Student: The target is a DUF6957 domain-containing protein from Gammaproteobacteria, with this sequence: MNAIESATDLLYSDGEPIQGADLTLEDAKKLATSHPGYKPFRIVRDWIWADLDVGEKIAADLKHQGLQPVMVYAHEVVFDSTHRFAPGNWVRTTPLLGFTSPGIFETTNTVYILLGTGRRKTTSLNAIMSIC

The starting design is a 76-residue minibinder: MTPRERHDARSVARLLFLAHEEGDDVDRVAERLLRHIPSPRVRRVILGMREAFRRGIPIPFDEDAIDHYINVYLNQ

A model of the two together, with the target as the first chain:
Amino acid sequence: MNAIESATDLLYSDGEPIQGADLTLEDAKKLATSHPGYKPFRIVRDWIWADLDVGEKIAADLKHQGLQPVMVYAHEVVFDSTHRFAPGNWVRTTPLLGFTSPGIFETTNTVYILLGTGRRKTTSLNAIMSIC
Amino acid sequence: MTPRERHDARSVARLLFLAHEEGDDVDRVAERLLRHIPSPRVRRVILGMREAFRRGIPIPFDEDAIDHYINVYLNQ
């Protein structure tokens, strides 16, 4: 299966449910602004937790940077503290630095609050990076 | 059209364009999308673009062309 067929499945096939934050938008904003580190934040809905099936070299490179081979694709950005993403836009994160309950998905430069229930899937790096 | 439907319409259109540009099986990508997407409006975009590629109609890969074809298919 090529990268585009894999990306189609990543975005639209079913997956294992995974719980995010059961919060209102306003409570999610409060949670994000209380998070240490002075990072911008985004609040997202309809998100996909993508475990990345990567080779040993890439996994080792990520681990050396304190990162895990996981990204999120979200069909809907609800709020962006930088105001770069209009409501309704999609986002693909960079790899995971740390995940904290309830639904705080932190990357190197950004904190994502994952609202509601998402789907967990496994994909290739080529597939998720082909989404444009 | 809802904002989510417009997002999905753009997303499926781009996947079909990319499949066509890479010489991949556009019909297989369309079939996979139709298997999972229930929205009648988004399904019309998938079917319309599949038919256009089957007929050899040149659809350039740019934002204005994508939006044009989405609006055409959604108003049918």
């Amino acid at each position: 299966m090529n990268a585009i067929e894999s990306a189609t499945d990543l975005l639209y096939s079913d997956g294992e449910p995974i719980q995010g934050a059961d919060l209102t938008l306003e409570d999610a904003k409060k949670l994000a602004t209380s998070h240490p580190g002075y990072k911008p934040f985004r609040i997202v809905r309809d998100w996909i937790w993508a475990d990345l099936d990567v080779g040993e070299k890439i996994a080792a490179d990520l681990k050396h940077q304190g990162l895990q081979p996981v990204m999120v694709y979200a069909h809907e950005v609800v709020f962006d503290s930088t105001h770069r993403f209009a409501p309704g836009n999609w986002v693909r994160t960079t790899p995971l630095l740390g995940f904290t309950s309830p639904g705080i998905f932190e990357t190197t430069n950004t904190v994502y609050i994952l609202l509601g229930t998402g789907r967990r899937k496994t994909t290739s790096l080529n597939a998720i990076m082909s989404i444009c | 059209m809802t904002p989510r439907e417009r997002h999905d319409a753009r997303s499926v259109a781009r996947l079909l364009f990319l499949a066509h540009e890479e010489g991949d099986d556009v019909d297989r990508v369309a079939e996979r999308l139709l298997r999972h997407i229930p929205s009648p409006r988004v399904r019309r975009v998938i079917l319309g673009m599949r038919e256009a590629f089957r007929r050899g109609i040149p659809i350039p890969f740019d934002e204005d062309a994508i939006d044009h074809y989405i609006n055409v298919y959604l108003n049918q």

How does it sit on the target?

Tutor: All structures and binding effects here are computed, not measured. The binder mainly uses its first two helices. Its Asp8, Ser11, Val12, Leu33, His36 and Ile37 surround target Tyr12, with Asp8 and Ser11 supplying hydrogen bonds. Binder Arg4, Arg28 and Arg32 form salt bridges with target Asp46, Glu5 and Asp9, respectively, while binder His7 lies against target His75 and Trp90. Each round mutates the best binder so far, called the reference, and is compared with it.

Student: What does histidine in place of Arg32, in helix 2, do?

Tutor: It is predicted to be strongly deleterious. Histidine touches target Glu5 and Thr8 and hydrogen-bonds to Asp9, but the salt bridge with Asp9 disappears. This acidic patch probably prefers a long, positively charged side chain.

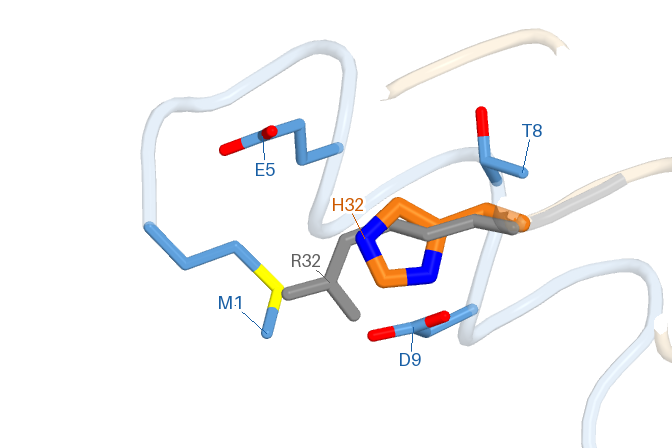
Histidine in place of Arg32 near target Met1, Glu5, Thr8 and Asp9, with the old side chain gray, the new orange and target residues blue. Throughout, dashed lines are the polar contacts of just the one model drawn; the discussion ignores those that don't recur across predictions.

Student: And glutamate in place of His36, further along that helix?

Tutor: The predicted effect is negative. Both side chains touch target Tyr12 and Ser13, so the cost may come from putting negative charge near target Asp9.

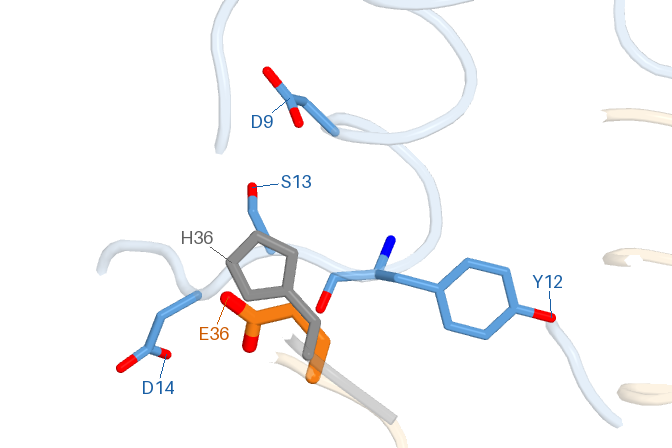
Glutamate in place of His36, with target Asp9, Tyr12, Ser13 and Asp14.

Student: What about arginine in place of Pro3, early in helix 1?

Tutor: This is predicted to be beneficial, and it becomes the reference. Proline has no lasting target contact and arginine only grazes target Pro87, so the contacts do little to explain the gain.

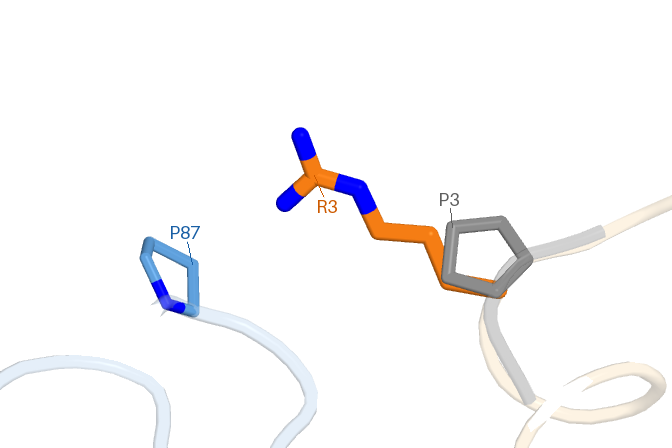
Arginine in place of Pro3, with target Pro87.

Student: How does leucine in place of Glu22, at that helix's other end, fare?

Tutor: Its predicted effect is positive, and it is carried forward. Either residue meets target Ile4, but a hydrophobic side chain plausibly suits that nonpolar partner better than a carboxylate. Binder Val29 also reaches Ile4 now, while binder Arg28 loses some contact with target Glu5.

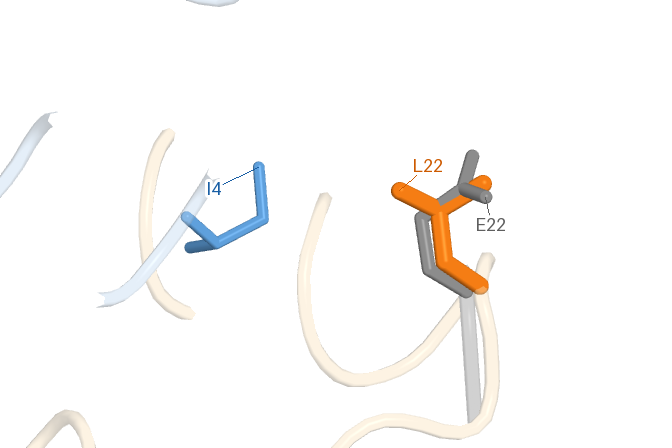
Leucine in place of Glu22, with target Ile4.

Student: What happens with phenylalanine in place of His7, in helix 1?

Tutor: The predicted effect is strongly negative. Histidine hydrogen-bonds to target His75 and rests against Trp90, whereas this variant cannot be placed reliably on the target. The larger, nonpolar ring may fit that site poorly.

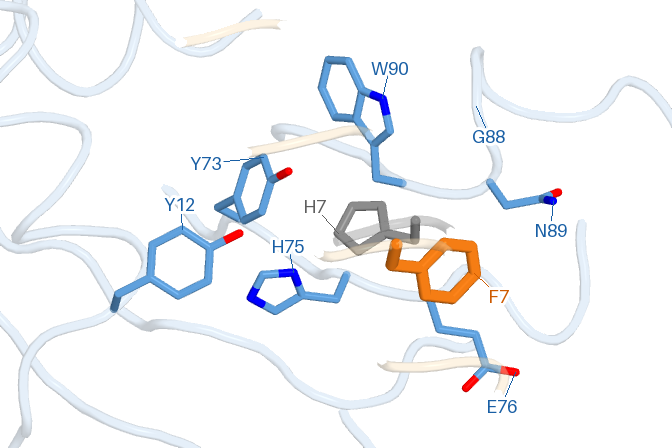
Phenylalanine in place of His7, with target residues including Tyr73, His75, Glu76 and Trp90.

Student: Suppose we have tyrosine in place of His36 and phenylalanine in place of Met49.

Tutor: The pair is predicted to be beneficial, and both enter the reference. Tyrosine keeps the contacts with target Tyr12 and Ser13, adds Thr8 and Asp9, and hydrogen-bonds to Asp9. Binder Leu18 gains contact with target Cys132, while binder Val29 leaves target Ile4. Position 49, in helix 3, has no persistent target contact before or after. Tyrosine's reach and hydroxyl offer a plausible explanation, but neither mutation is tested alone.

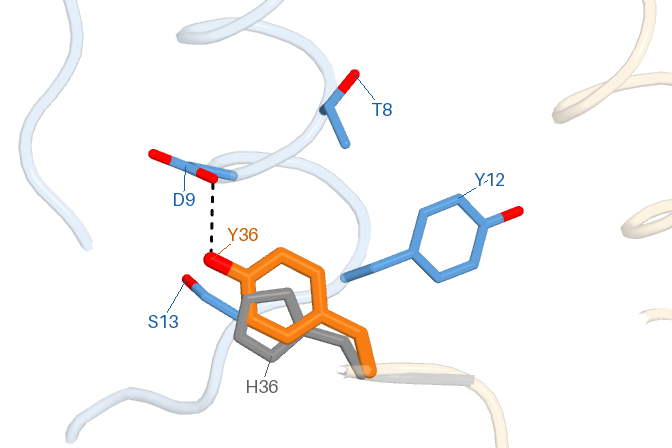
Tyrosine in place of His36, with target Thr8, Asp9, Tyr12 and Ser13.

Student: What of leucine in place of Ile59, in a loop?

Tutor: That is predicted to be neutral, so the reference stands. Neither residue engages the target in a sustained way.

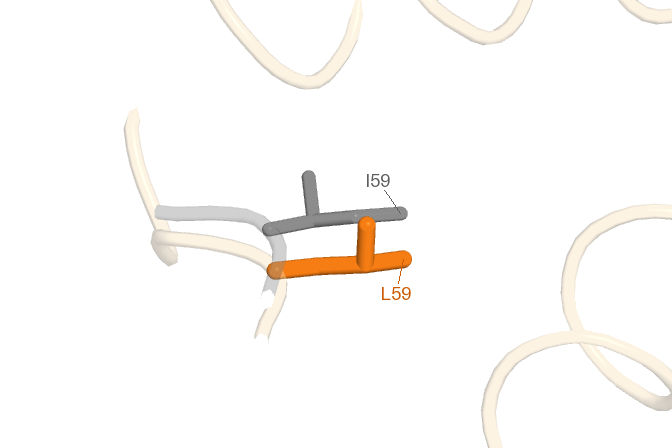
Leucine in place of Ile59, with no target residue near enough to draw.

Student: And tyrosine in place of Asp24, together with valine in place of Ile70?

Tutor: The prediction is neutral, and neither is kept. At loop position 24, aspartate touches target Asn2, and tyrosine adds Ile4. Binder Ala19 and Val29 also reach Ile4, yet the extra contact brings no net gain. Position 70, in helix 4, stays out of the interface.

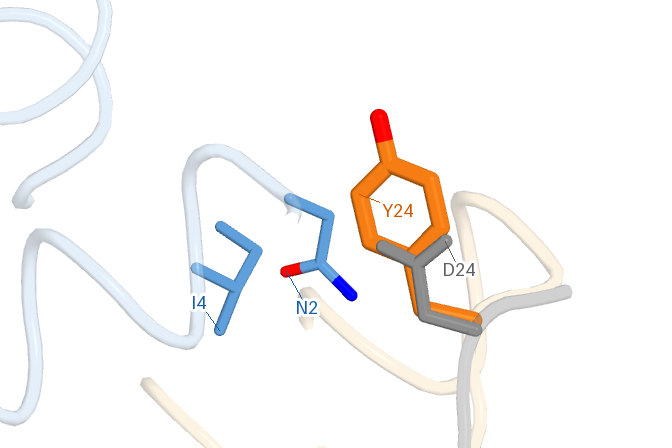
Tyrosine in place of Asp24, with target Asn2 and Ile4.

Student: What does leucine in place of the binder's Tyr73 do?

Tutor: Its predicted effect is negligible, leaving the reference unchanged. This helix 4 position has no stable target partner with either side chain.

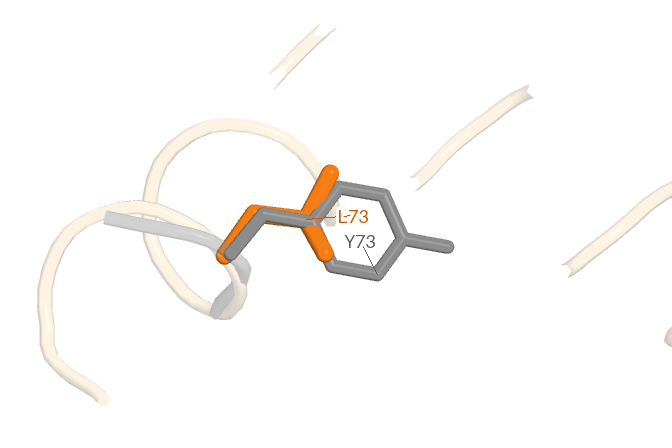
Leucine in place of binder Tyr73, with no target residue close enough to show.

Student: Back in helix 1, what comes of isoleucine in place of His7 with aspartate in place of Leu18?

Tutor: Together they are predicted to be neutral, and neither is adopted. Isoleucine still touches target His75 and picks up Glu76, but gives up the hydrogen bond and the contact with Trp90. Aspartate keeps leucine's partners, target Ile4 and Cys132, adds Ile131, and hydrogen-bonds to the backbone of Cys132. Meanwhile binder Arg3 forms a salt bridge with target Asp46 and touches Glu76, though it also approaches the like-charged target Arg45. Gains and losses may cancel, but the histidine's hydrogen bond appears dispensable in this combination.

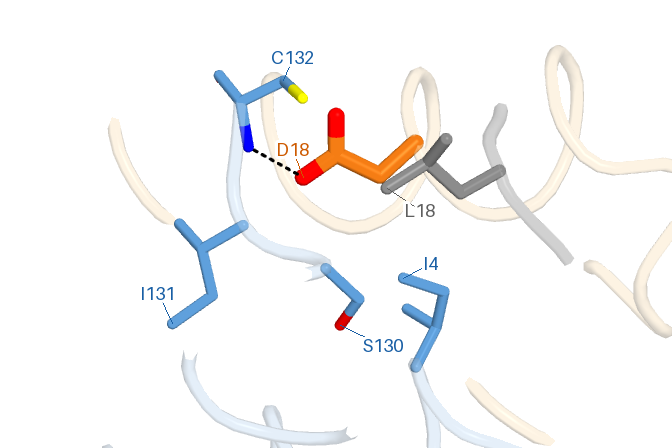
Aspartate in place of Leu18, with target Ile4, Ser130, Ile131 and Cys132.

Student: How about tyrosine in place of Asp24, now with valine in place of Ile66?

Tutor: This pair is also predicted to be neutral and is set aside. Tyrosine again keeps target Asn2 and reaches Ile4, as do binder Ala19 and Val29. Binder Leu18 loses target Cys132, and position 66, in helix 4, remains outside the interface. Both rounds with this tyrosine suggest that an aromatic ring at position 24 adds little.

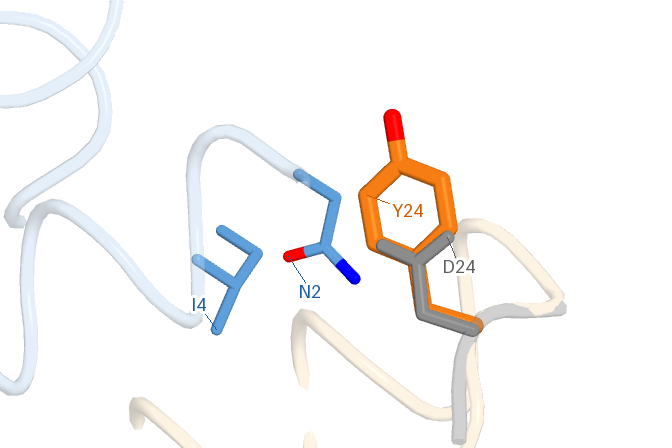
Tyrosine in place of Asp24, beside target Asn2 and Ile4.

Student: And alanine in place of Leu18, on its own?

Tutor: The predicted effect is neutral, so leucine stays. Alanine still meets target Ile4 but no longer reaches Cys132, which suggests that this contact with the target's last residue contributes little.

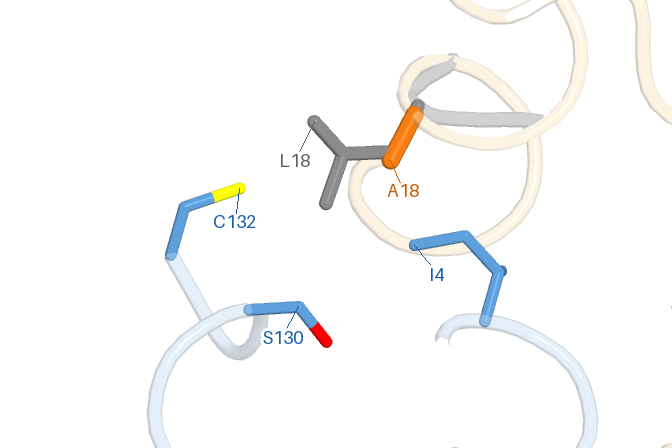
Alanine in place of Leu18, with target Ile4, Ser130 and Cys132.

Student: What happens with lysine in place of Leu15 and tyrosine in place of Arg32?

Tutor: They are predicted to be strongly deleterious. In the reference, Leu15 in helix 1 rests against target Thr8, and Arg32 touches target Glu5 and pairs with Asp9. The variant has no dependable bound arrangement, so its contacts cannot be read. It puts a charge where a hydrophobic side chain sits and removes the arginine from the acidic patch. Either could be costly, and this round cannot separate them.

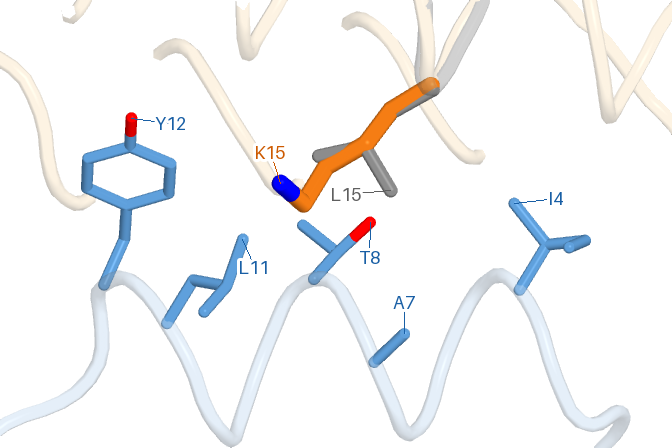
Lysine in place of Leu15, with the variant laid onto the reference's pose near target Ile4, Ala7, Thr8, Leu11 and Tyr12.

Student: How does threonine in place of Ser11, in helix 1, turn out?

Tutor: It is predicted to be neutral and is not retained. Serine hydrogen-bonds to target Tyr12, whereas threonine simply lies against it. Its added methyl group may make up for the lost bond.

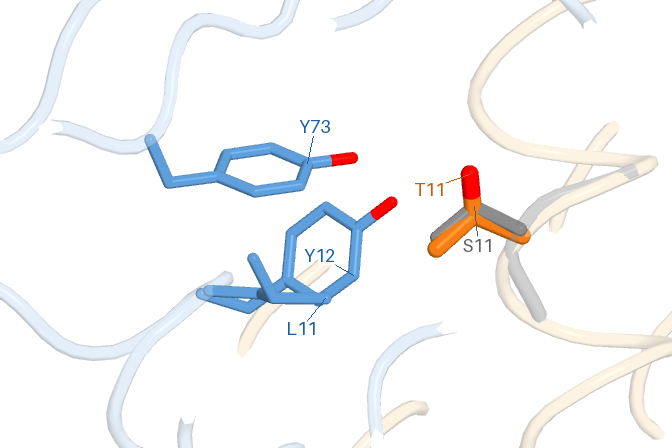
Threonine in place of Ser11, with target Leu11, Tyr12 and Tyr73.

Student: What about arginine in place of Leu33, along with leucine in place of Ile37?

Tutor: The predicted effect is large and negative. Leu33, in helix 2, contacts target Thr8 and Tyr12, and Ile37, in the following loop, also meets Tyr12. With both mutated, the binder's placement becomes uncertain. A long, charged side chain probably disrupts the nonpolar packing around that ring, though the altered branching at position 37 may matter too.

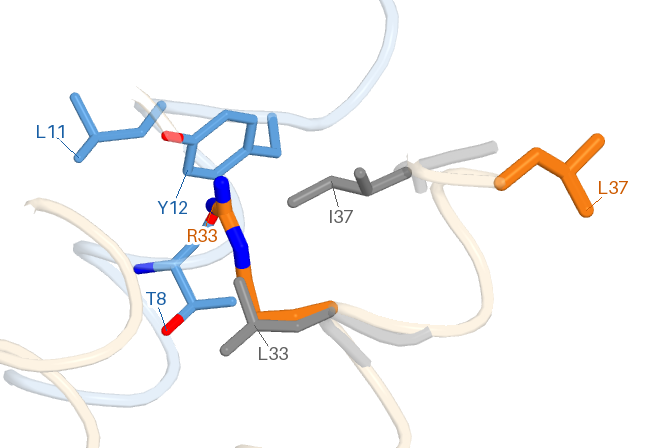
Arginine in place of Leu33 and leucine in place of Ile37, laid onto the reference's pose near target Thr8, Leu11 and Tyr12.

Student: And aspartate in place of Arg14, in helix 1?

Tutor: That is predicted to be deleterious. Both side chains only brush target Cys132, so the contacts do not account for it. One possibility is that negative charge is unwelcome near the target's carboxyl terminus. Another is that aspartate supports the helix less well.

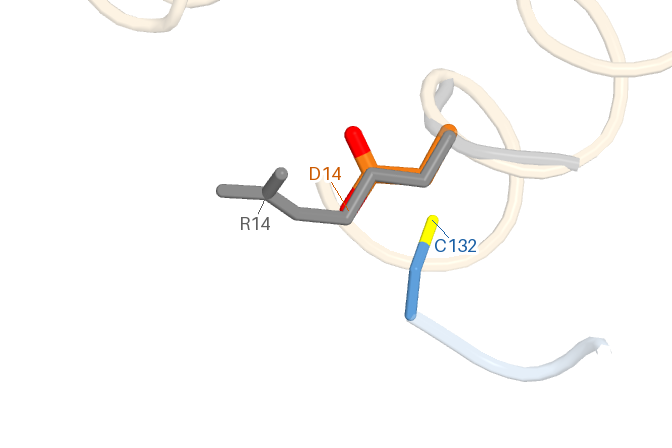
Aspartate in place of Arg14, with target Cys132.

Student: What does phenylalanine in place of Leu15 do?

Tutor: Its predicted effect is strongly negative. Leucine touches target Thr8, while phenylalanine also reaches Ala7, Leu11 and Ile131. Binder Val29 gains target Ile4, but binder Leu22 loses it, and binder Leu18 loses target Cys132. The bulky ring may wedge this end of helix 1 away from the target, so more contacts at one position need not mean a better fit overall.

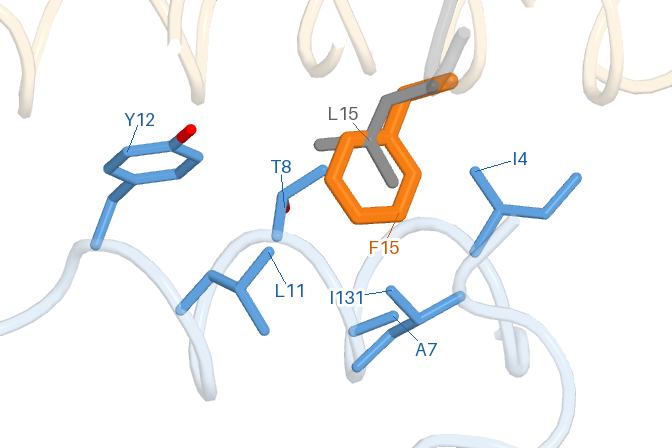
Phenylalanine in place of Leu15, with target Ile4, Ala7, Thr8, Leu11, Tyr12 and Ile131.

Student: Which design comes out best overall?

Tutor: It is the one with arginine in place of Pro3, leucine in place of Glu22, tyrosine in place of His36 and phenylalanine in place of Met49. Relative to the start, their combined predicted effect is strongly positive, and the interface is modelled with confidence. Its sequence is: MTRRERHDARSVARLLFLAHELGDDVDRVAERLLRYIPSPRVRRVILGFREAFRRGIPIPFDEDAIDHYINVYLNQ

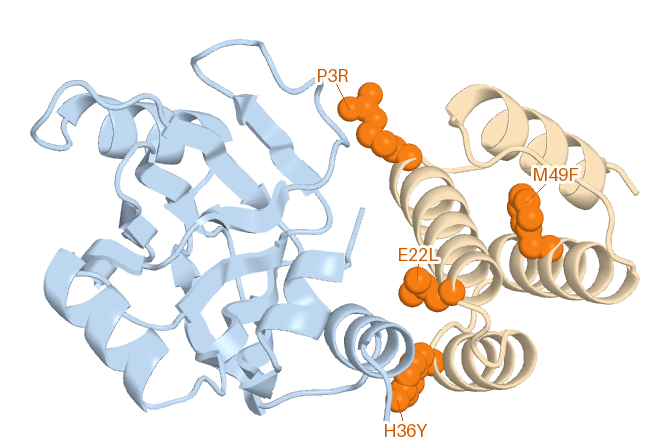
The whole final complex, with the target pale blue, the binder pale orange and the side chains that differ from the start as orange spheres.

Student: So what does this target want from a binder?

Tutor: The predictions favor a snug, nonpolar fit along the target's first helix, with binder Leu22 on Ile4, Leu15 and Leu33 on Thr8, and Leu33 and Ile37 on Tyr12. Around it, they favor arginine at binder position 32 for target Asp9, and probably tyrosine at 36, which both packs and hydrogen-bonds. Arginine is also preferred at 3 and 14, for less clear reasons. Binder His7 holds target His75 and Trp90, while the salt bridges of binder Arg4 and Arg28 and the hydrogen bond of Asp8 are retained but untested.

The predictions argue against phenylalanine at 7 or 15, acidic residues at 14 or 36, and losing the arginine at 32. Positive charge at 15 or 33 also looks risky, though it appears only in paired mutations. Positions 11, 18 and 24 tolerate the mutations tried, as do 59, 66, 70 and 73 outside the interface, without any predicted gain.